# Substitutions in a minibinder against a ferric reductase NAD binding domain

The target is a ferric reductase NAD binding domain-containing protein from Artiodactyla, possibly a single domain of it. The site comprises a short helix rich in glycine and alanine, flanked by loops bearing aromatic and charged side chains.

Target sequence: MYPSKVLELQMHKNGFSMEVGQTKVDGPFGTVSEDVFQYEVAVLVGAGIGVTPFASILKSIWYKFWNANHNLKTQTIYFYWIYRETGAFAWFSDLLVSLEQEMEELGKVGFLNYRLFLTRWDGNFAGHAALSFDKATDILTGLKQKTSFGRPMWDNEFSTIATTHPKSAVGVFLCGPQTLAKSLCKCCHQYSSLDPRKVQFYFNNENF

Starting binder sequence: DDDFEEILRKYFSEEYIRKLLLFLILPYRQTQDEDVKRQAGRVFRRTVRFLRKNGLDLRDFIKGFSESDLRTLEEIARQ

Predicted structure:
């Protein structure tokens, strides 16, 4: 069975959410996608299996809106995947590579900036990774261009985004644990400017 | 619990062990996450134990490592 069957369902324009007994009618992640489009800069944070909704959202953004030249407020996406299991990585990494290639072909380098944070560092991972490791030519930045070890240092990430986008509305979206939600919410408050015309971070914790 | 010793036996060579040791340094340089550093330290100790169990000397695998790499390995070993 294709793991992408879940992604295909999320890319379909089915028109219904998972909500039972309500009249709320959403396309596949359409409401969340529209929320993302309201921000010039979007920060998407997925922890573990929480990346599944974002995989569908990213694919929808690229195929539905970007390729159709729809007007988007969003100019930049920062995607953070924090995970422990390398098996799930293979399916999602294929999507990210495909999206990156299509963006290069259309001259949209820099629209999607993704980084993977591997928090599990065990013998099986290390033993297999060492097979391809080349100290002399494969400096860490090449192999870890997309992968970092450990959890993100959110103060550094938010500081950099604030400096890079000093007058932007930044939407922060999370699918992950409550402890991460608390950290991101705190950073959104801490790194928003007191001047409402300057950078503002808006935490969106209800959409997943 | 995991297959690490099987992996070491399957791929064992001087080159492989040297690559593994250099790879184990990376978390100590890249991250402030103490849990990830601790995990790498456990892998290092299992590697050393494997070498010792098979009558091999770690010193034969770290010849030519930079002073910085050797200091990092010593830091890992102190855990």
């Amino acid at each position: 069975m294709y793991p992408s069957k879940v992604l295909e369902l999320q890319m379909h324009k089915n028109g219904f959410s998972m909500e039972v007994g309500q009249t709320k009618v959403d396309g596949p992640f359409g409401t969340v996608s529209e929320d993302v489009f309201q921000y010039e800069v979007a920060v998407l944070v997925g922890a573990g299996i929480g990346v599944t909704p974002f995989a569908s959202i990213l694919k929808s953004i690229w195929y539905k809106f970007w390729n159709a030249n729809h007007n988007l407020k969003t100019q930049t996406i920062y995607f953070y995947w924090i995970y422990r299991e390398t098996g799930a990585f293979a399916w999602f990494s294929d999507l990210l590579v495909s999206l990156e290639q299509e963006m290069e072909e259309l001259g949209k380098v820099g629209f999607l900036n993704y980084r993977l944070f591997l928090t599990r560092w065990d013998g099986n991972f290390a033993g297999h990774a060492a097979l391809s490791f080349d100290k002399a030519t494969d400096i860490l930045t090449g192999l870890k261009q997309k992968t970092s070890f450990g959890r993100p240092m959110w103060d550094n990430e938010f500081s950099t985004i604030a400096t890079t986008h000093p007058k932007s509305a930044v939407g922060v979206f999370l699918c992950g644990p409550q402890t991460l939600a608390k950290s991101l919410c705190k950073c959104c408050h801490q790194y928003s400017s007191l001047d409402p015309r300057k950078v503002q971070f808006y935490f969106n914790n209800e959409n997943f | 619990d995991d297959d690490f010793e099987e992996i070491l036996r399957k791929y064992f060579s001087e080159e492989y062990i040297r690559k593994l040791l250099l790879f184990l340094i990376l978390p100590y340089r890249q991250t402030q996450d103490e849990d990830v550093k601790r995990q790498a330290g456990r892998v290092f100790r299992r590697t050393v134990r494997f070498l010792r169990k098979n009558g091999l000397d770690l010193r034969d695998f770290i010849k030519g490592f930079s002073e910085s790499d050797l200091r990092t390995l010593e830091e890992i070993a102190r855990q």

The binder has 79 residues and three helices, so every residue numbered above 100 belongs to the target. All structures and outcomes here are computed predictions, plausible but untested by experiment. Each variant is built from and compared with the working design, the best sequence up to that point.

## Phe4Tyr and Phe23Ala

With Phe4Tyr and Phe23Ala, predicted binding is far weaker. Binder Phe4 originally meets target Gly123 and Asn124, while Phe23 lies among Trp121, Phe125, Ala126, Ala129 and Phe133. Alanine probably leaves that hydrophobic patch unfilled, but the variant cannot be placed reliably.

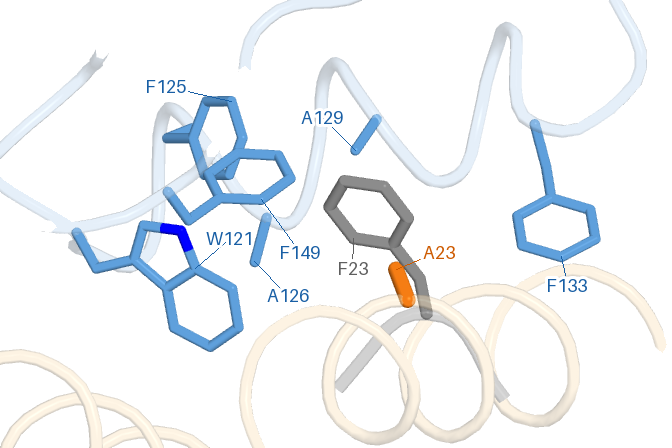
Phe23Ala near target Trp121, Phe125 and Phe133, with the old side chain gray, the new one orange and target residues blue. Here and below, any dashes link polar atoms that lie close in one sampled model; the text counts only contacts that most of the models share.

## Pro27Val and Gln32Gly

Pro27Val with Gln32Gly comes out ahead in the prediction and becomes the working design. Val27 keeps proline's contact with target Trp121 and adds Phe149, which binder Leu26 releases. In the binder loop, Gly32 largely gives up target Met153. Removing proline may also regularize the second helix, although neither substitution is tested alone.

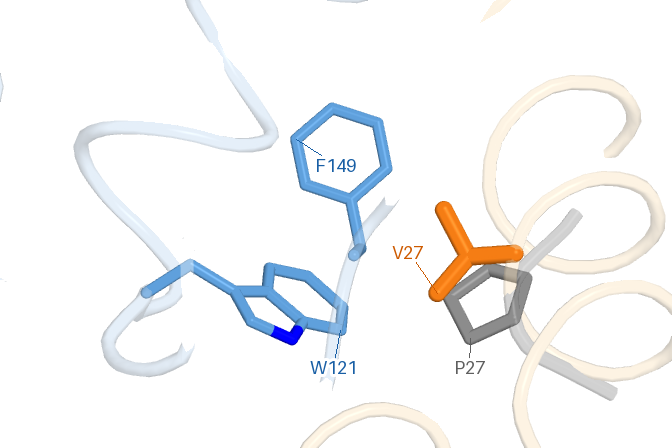
Pro27Val beside target Trp121 and Phe149.

## Phe23Tyr and Gln39His

Phe23Tyr and Gln39His are predicted to destabilize the complex greatly. Phe23 had contacted target Ala126, Ala129, Phe133 and Phe149, and Gln39 had lain against Trp121 and Asp122. A hydroxyl may be costly in the nonpolar surroundings of position 23, but no dependable binding geometry emerges to show this.

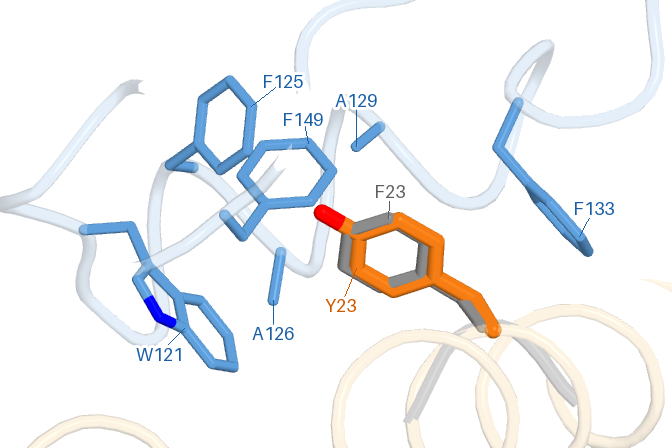
Phe23Tyr, superimposed on the earlier design's pose, near target Ala126, Phe133 and Phe149.

## Asp3Gly, Phe23Tyr and Asp33Ser

The combination of Asp3Gly, Phe23Tyr and Asp33Ser underperforms severely in silico. Asp3 only grazes target Asn124, whereas Asp33 forms a salt bridge with Arg151 that serine cannot reproduce. The missing charge or the tyrosine could be responsible, though the variant's placement is uncertain.

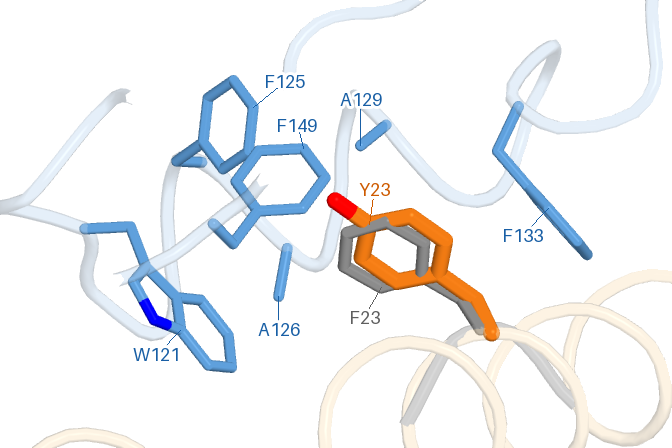
Phe23Tyr, overlaid on the earlier design's pose, among target Trp121, Ala129 and Phe133.

## Asp1His, Ala40Val and Val43Thr

Predicted binding is stronger with Asp1His, Ala40Val and Val43Thr, and all three are carried forward. Val40 offers target Trp121 more nonpolar surface than alanine, and Thr43 settles against Gly123, which valine only brushed. Binder Phe23 also regains Trp121, while Lys19 leaves Phe133. His1 makes no lasting contact, so the third-helix substitutions seem the likelier contributors.

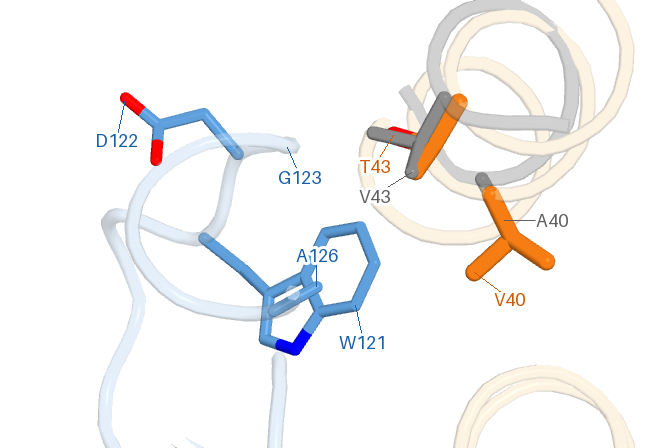
Val43Thr and Ala40Val with target Trp121, Asp122 and Gly123.

## Leu24Glu and Gln30Tyr

Leu24Glu with Gln30Tyr leaves predicted binding about level, and the working design stands. Glu24 retains little of leucine's contact with target Trp121, and Tyr30 loses glutamine's contact with Ser148 and hydrogen bond to the Phe149 backbone. New interactions from binder Thr43 to Trp121 and the Gly123 backbone may compensate.

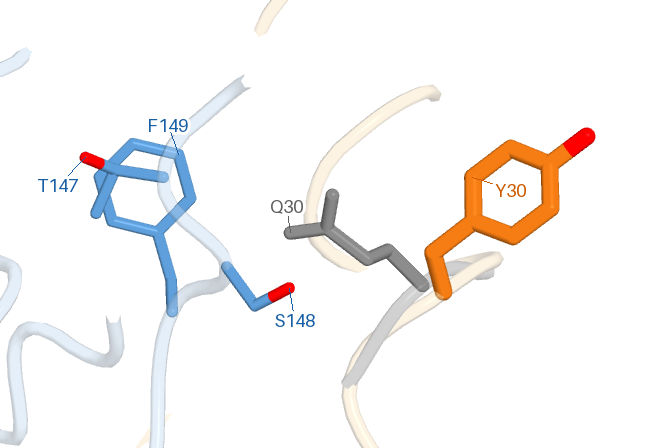
Gln30Tyr near target Thr147, Ser148 and Phe149.

## Leu22Val, Phe23Val and Asp33Gln

Together, Leu22Val, Phe23Val and Asp33Gln come out far behind in the prediction. Val22 engages target Phe133 more fully, but Val23 reaches only Ala126 and Phe133. Gln33 preserves the hydrogen bond to the Arg151 backbone without the salt bridge, and binder Asp35 loses its own bridge to that arginine. Both reduced packing and lost charge pairing plausibly contribute.

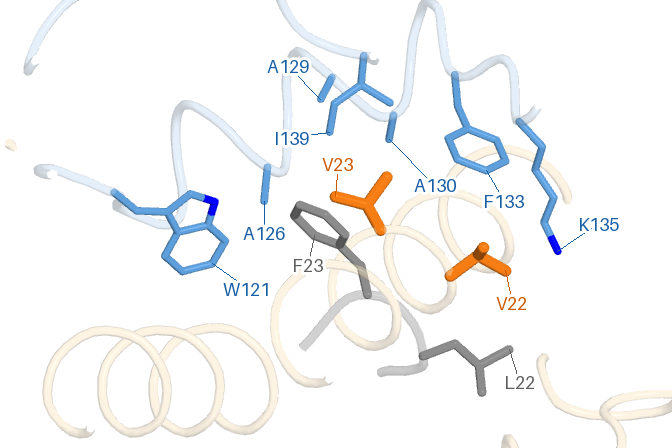
Phe23Val and Leu22Val near target Trp121, Ala126 and Phe133.

## Ile7Gln and Tyr16Leu

Modelled binding weakens sharply with Ile7Gln and Tyr16Leu. Ile7 had covered target Asn124, Gly127 and His128, while Tyr16 touched Leu131 and hydrogen-bonded to the Gly127 backbone. Glutamine is more polar than isoleucine, and leucine lacks tyrosine's hydroxyl. Either could matter, but the new contacts cannot be assigned reliably.

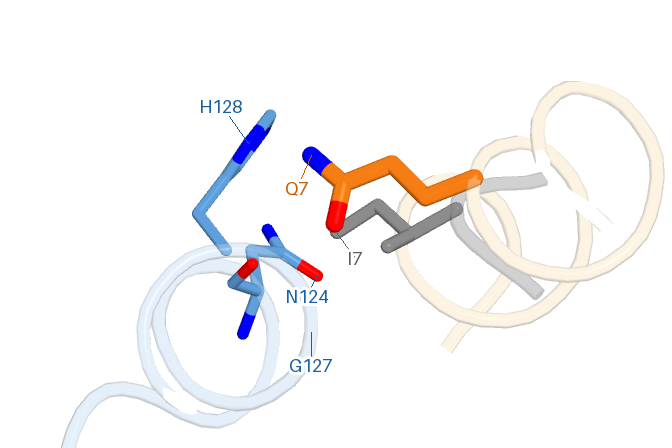
Ile7Gln beside target Asn124, Gly127 and His128.

## Gln30Gly and Thr31Phe

Gln30Gly and Thr31Phe are predicted to destabilize the complex substantially. Phe31 spreads over target Ser148, Phe149 and Gly150, but the hydrogen bonds from Gln30 and Thr31 to the Phe149 backbone disappear, and binder Val36 loses Trp121. Since the Gln30 bond was lost earlier without net cost, the Thr31 change or glycine's flexibility within a helix may matter more.

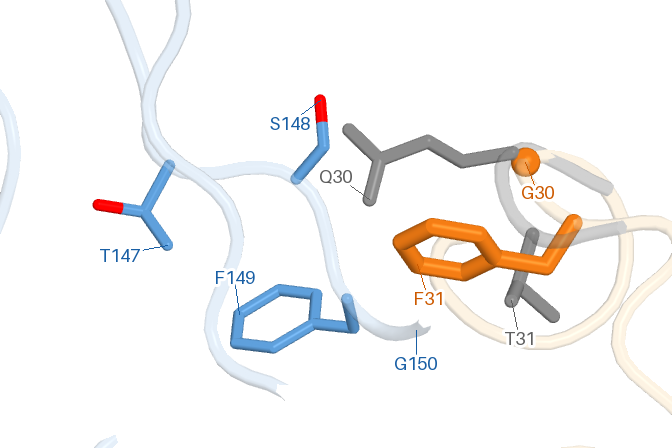
Thr31Phe and Gln30Gly along target Ser148, Phe149 and Gly150.

## Phe4Trp and Ile7Asn

The Phe4Trp and Ile7Asn variant underperforms by a wide margin in silico. Trp4 touches target Gly123 and Gly127 but lacks the backbone hydrogen bond to Asn124, and Asn7 abandons most of isoleucine's contacts. Binder Leu20, Leu26 and Thr43 also lose contacts, suggesting a disturbance beyond the first helix.

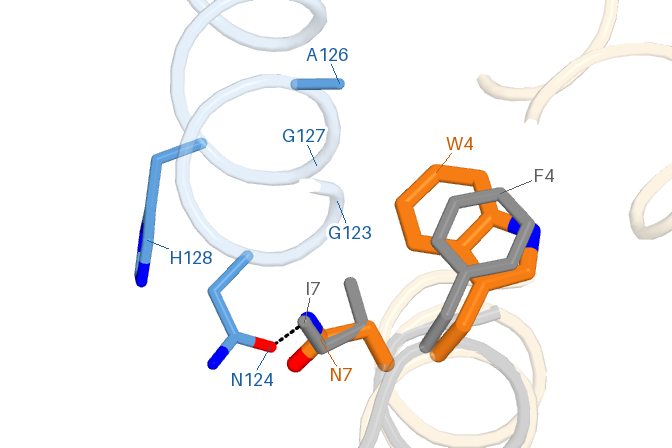
Phe4Trp and Ile7Asn with target Gly123, Asn124 and Gly127.

## Phe23Glu and Thr31Tyr

Predicted binding is much weaker after Phe23Glu and Thr31Tyr. Glutamate would bring a charge into the hydrophobic patch that Phe23 fills, and tyrosine could disrupt the Thr31 hydrogen bond to target Phe149. Both explanations are tentative because the model finds no trustworthy arrangement.

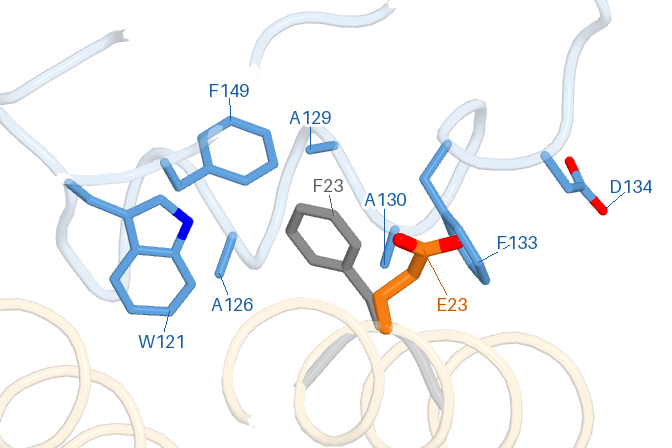
Phe23Glu, superimposed on the earlier design's pose, near target Trp121, Phe133 and Phe149.

## Leu22Met and Phe23Met

Leu22Met with Phe23Met comes out behind in the prediction. Met22 extends to target Phe133 and Lys135. Met23 covers Ala126, Ala129, Ala130 and Phe133 but misses Trp121, Phe125 and Phe149. A flexible hydrophobic chain appears to replace the ring only partly.

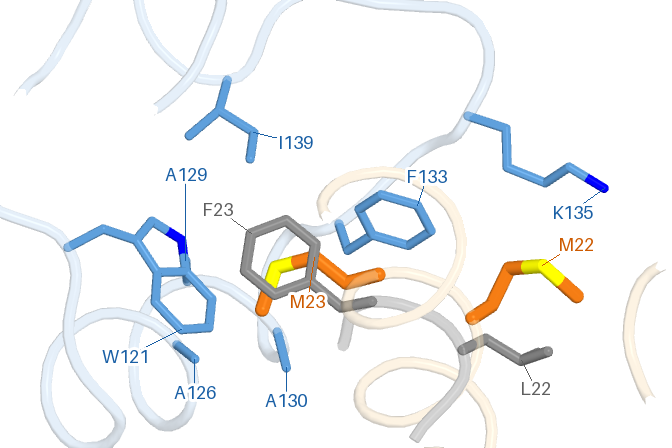
Phe23Met and Leu22Met near target Ala129, Phe133 and Lys135.

## Asp3Leu and Phe4Arg

A large loss in predicted binding follows Asp3Leu and Phe4Arg. Asp3 was peripheral, whereas Phe4 rested on target Gly123. Charged, flexible arginine probably suits that exposed backbone less well than a phenyl ring, although the variant's position on the target is unresolved.

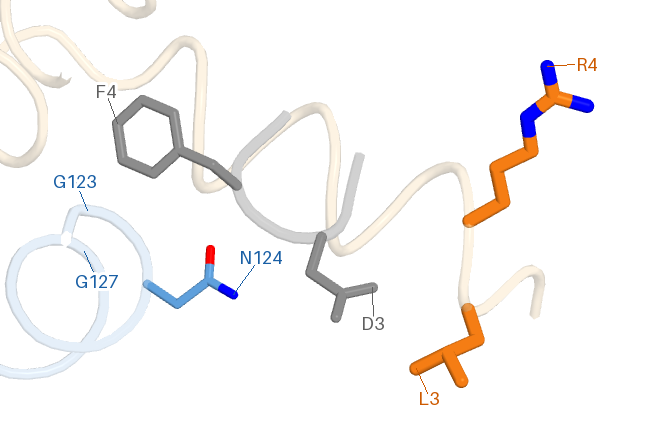
Phe4Arg and Asp3Leu, overlaid on the earlier design's pose, beside target Gly123 and Asn124.

## Phe4Val and Ile7Met

Phe4Val and Ile7Met underperform heavily in silico. Val4 still meets target Gly123 but loses the backbone hydrogen bond to Asn124, and Met7 keeps only Gly127. Binder Phe23 also parts from Trp121 and Phe125. Both replacements are hydrophobic, so shape seems to matter here too.

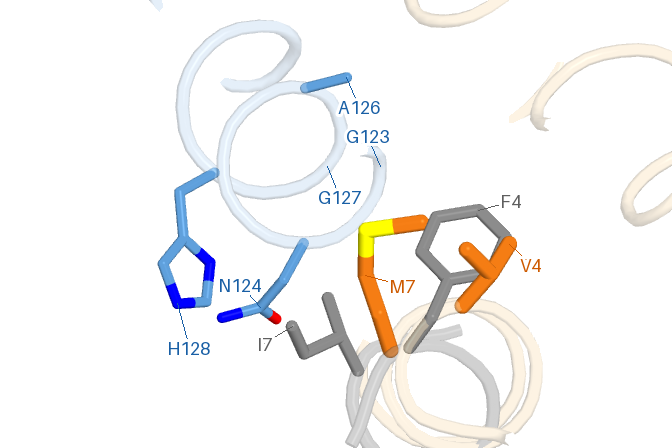
Ile7Met and Phe4Val with target Gly123, Asn124 and Gly127.

## Gly32Gln and Val40Ala

The reversions Gly32Gln and Val40Ala are predicted to destabilize the complex. Gln32 recovers target Met153, but Ala40 scarcely reaches Trp121, and binder Phe23 loses Trp121 and Phe125. This suggests that enclosing Trp121 is worth more than reaching Met153, though glycine may also benefit the loop.

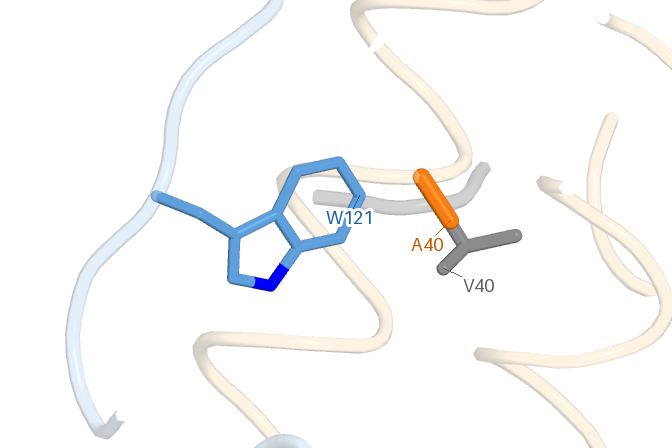
Val40Ala beside target Trp121.

## Lys19Ile and Phe23Tyr

With Lys19Ile and Phe23Tyr, predicted binding is weaker. Ile19 sits against target Ala130 and Phe133, which lysine only skimmed. Tyr23 gains Ala130 but loses Trp121, Phe125 and Phe149. The deficit is smaller than in the earlier Phe23Tyr variants, yet again consistent with a poorly accommodated hydroxyl.

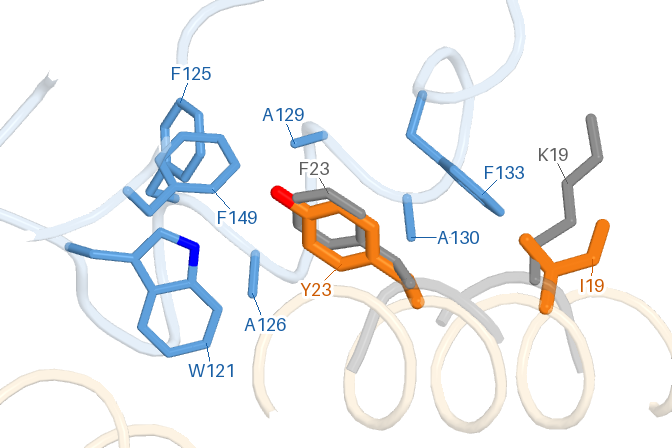
Phe23Tyr and Lys19Ile near target Trp121, Ala130 and Phe133.

## Leu24Met and Leu26Tyr

Leu24Met with Leu26Tyr outperforms the working design in silico and replaces it. Met24 has less contact with target Trp121 than leucine did, and Tyr26 retains Phe133, so the direct contacts do not explain the gain. Nearby adjustments may contribute: binder Leu22 engages Phe133, Thr43 reaches Trp121, and Lys19 takes over Leu131 from Tyr11.

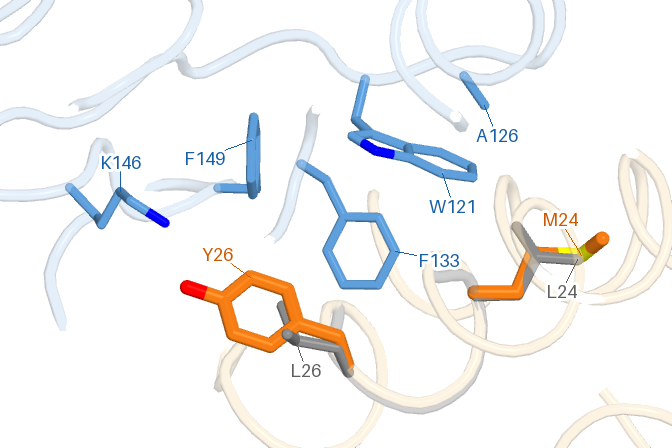
Leu26Tyr and Leu24Met with target Trp121, Phe133 and Phe149.

## The resulting design

The best design overall carries Asp1His, Leu24Met, Leu26Tyr, Pro27Val, Gln32Gly, Ala40Val and Val43Thr. Its predicted binding is far stronger than that of the starting binder, and its interface is modelled with confidence.

Final binder sequence: HDDFEEILRKYFSEEYIRKLLLFMIYVYRQTGDEDVKRQVGRTFRRTVRFLRKNGLDLRDFIKGFSESDLRTLEEIARQ

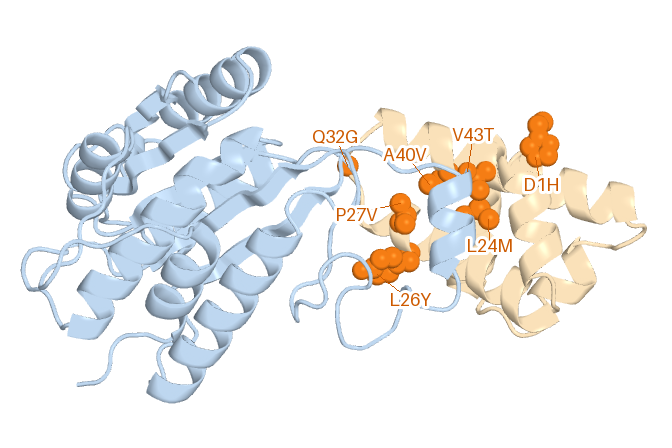
The final complex, with the target pale blue, the binder pale orange and side chains that differ from the start as orange spheres.

## What the predictions favor

Because substitutions were made in groups, preferences at single positions are inferences. The predictions most consistently favor phenylalanine at binder position 23, spanning target Ala126, Ala129 and the surrounding aromatic rings. They also favor enclosing target Trp121 with compact, branched side chains: Val27, Val36, Val40 and Thr43.

Along the target helix, the preferred binder offers Phe4 against Gly123, Ile7 across Asn124, Gly127 and His128, and a Tyr16 hydrogen bond to Gly127. Binder Leu22 and Tyr26 cover target Phe133. Polar partners suit the target's Phe149 to Arg151 loop, with Thr31 bonding to its backbone and Asp33 and Asp35 pairing with Arg151. Binder positions 24 and 30 appear to allow some variation.

The predictions argue against smaller, flexible, hydroxylated or charged replacements for Phe23, against reshaping Phe4 and Ile7, against bulky aromatics at position 31, and against removing the charge of Asp33.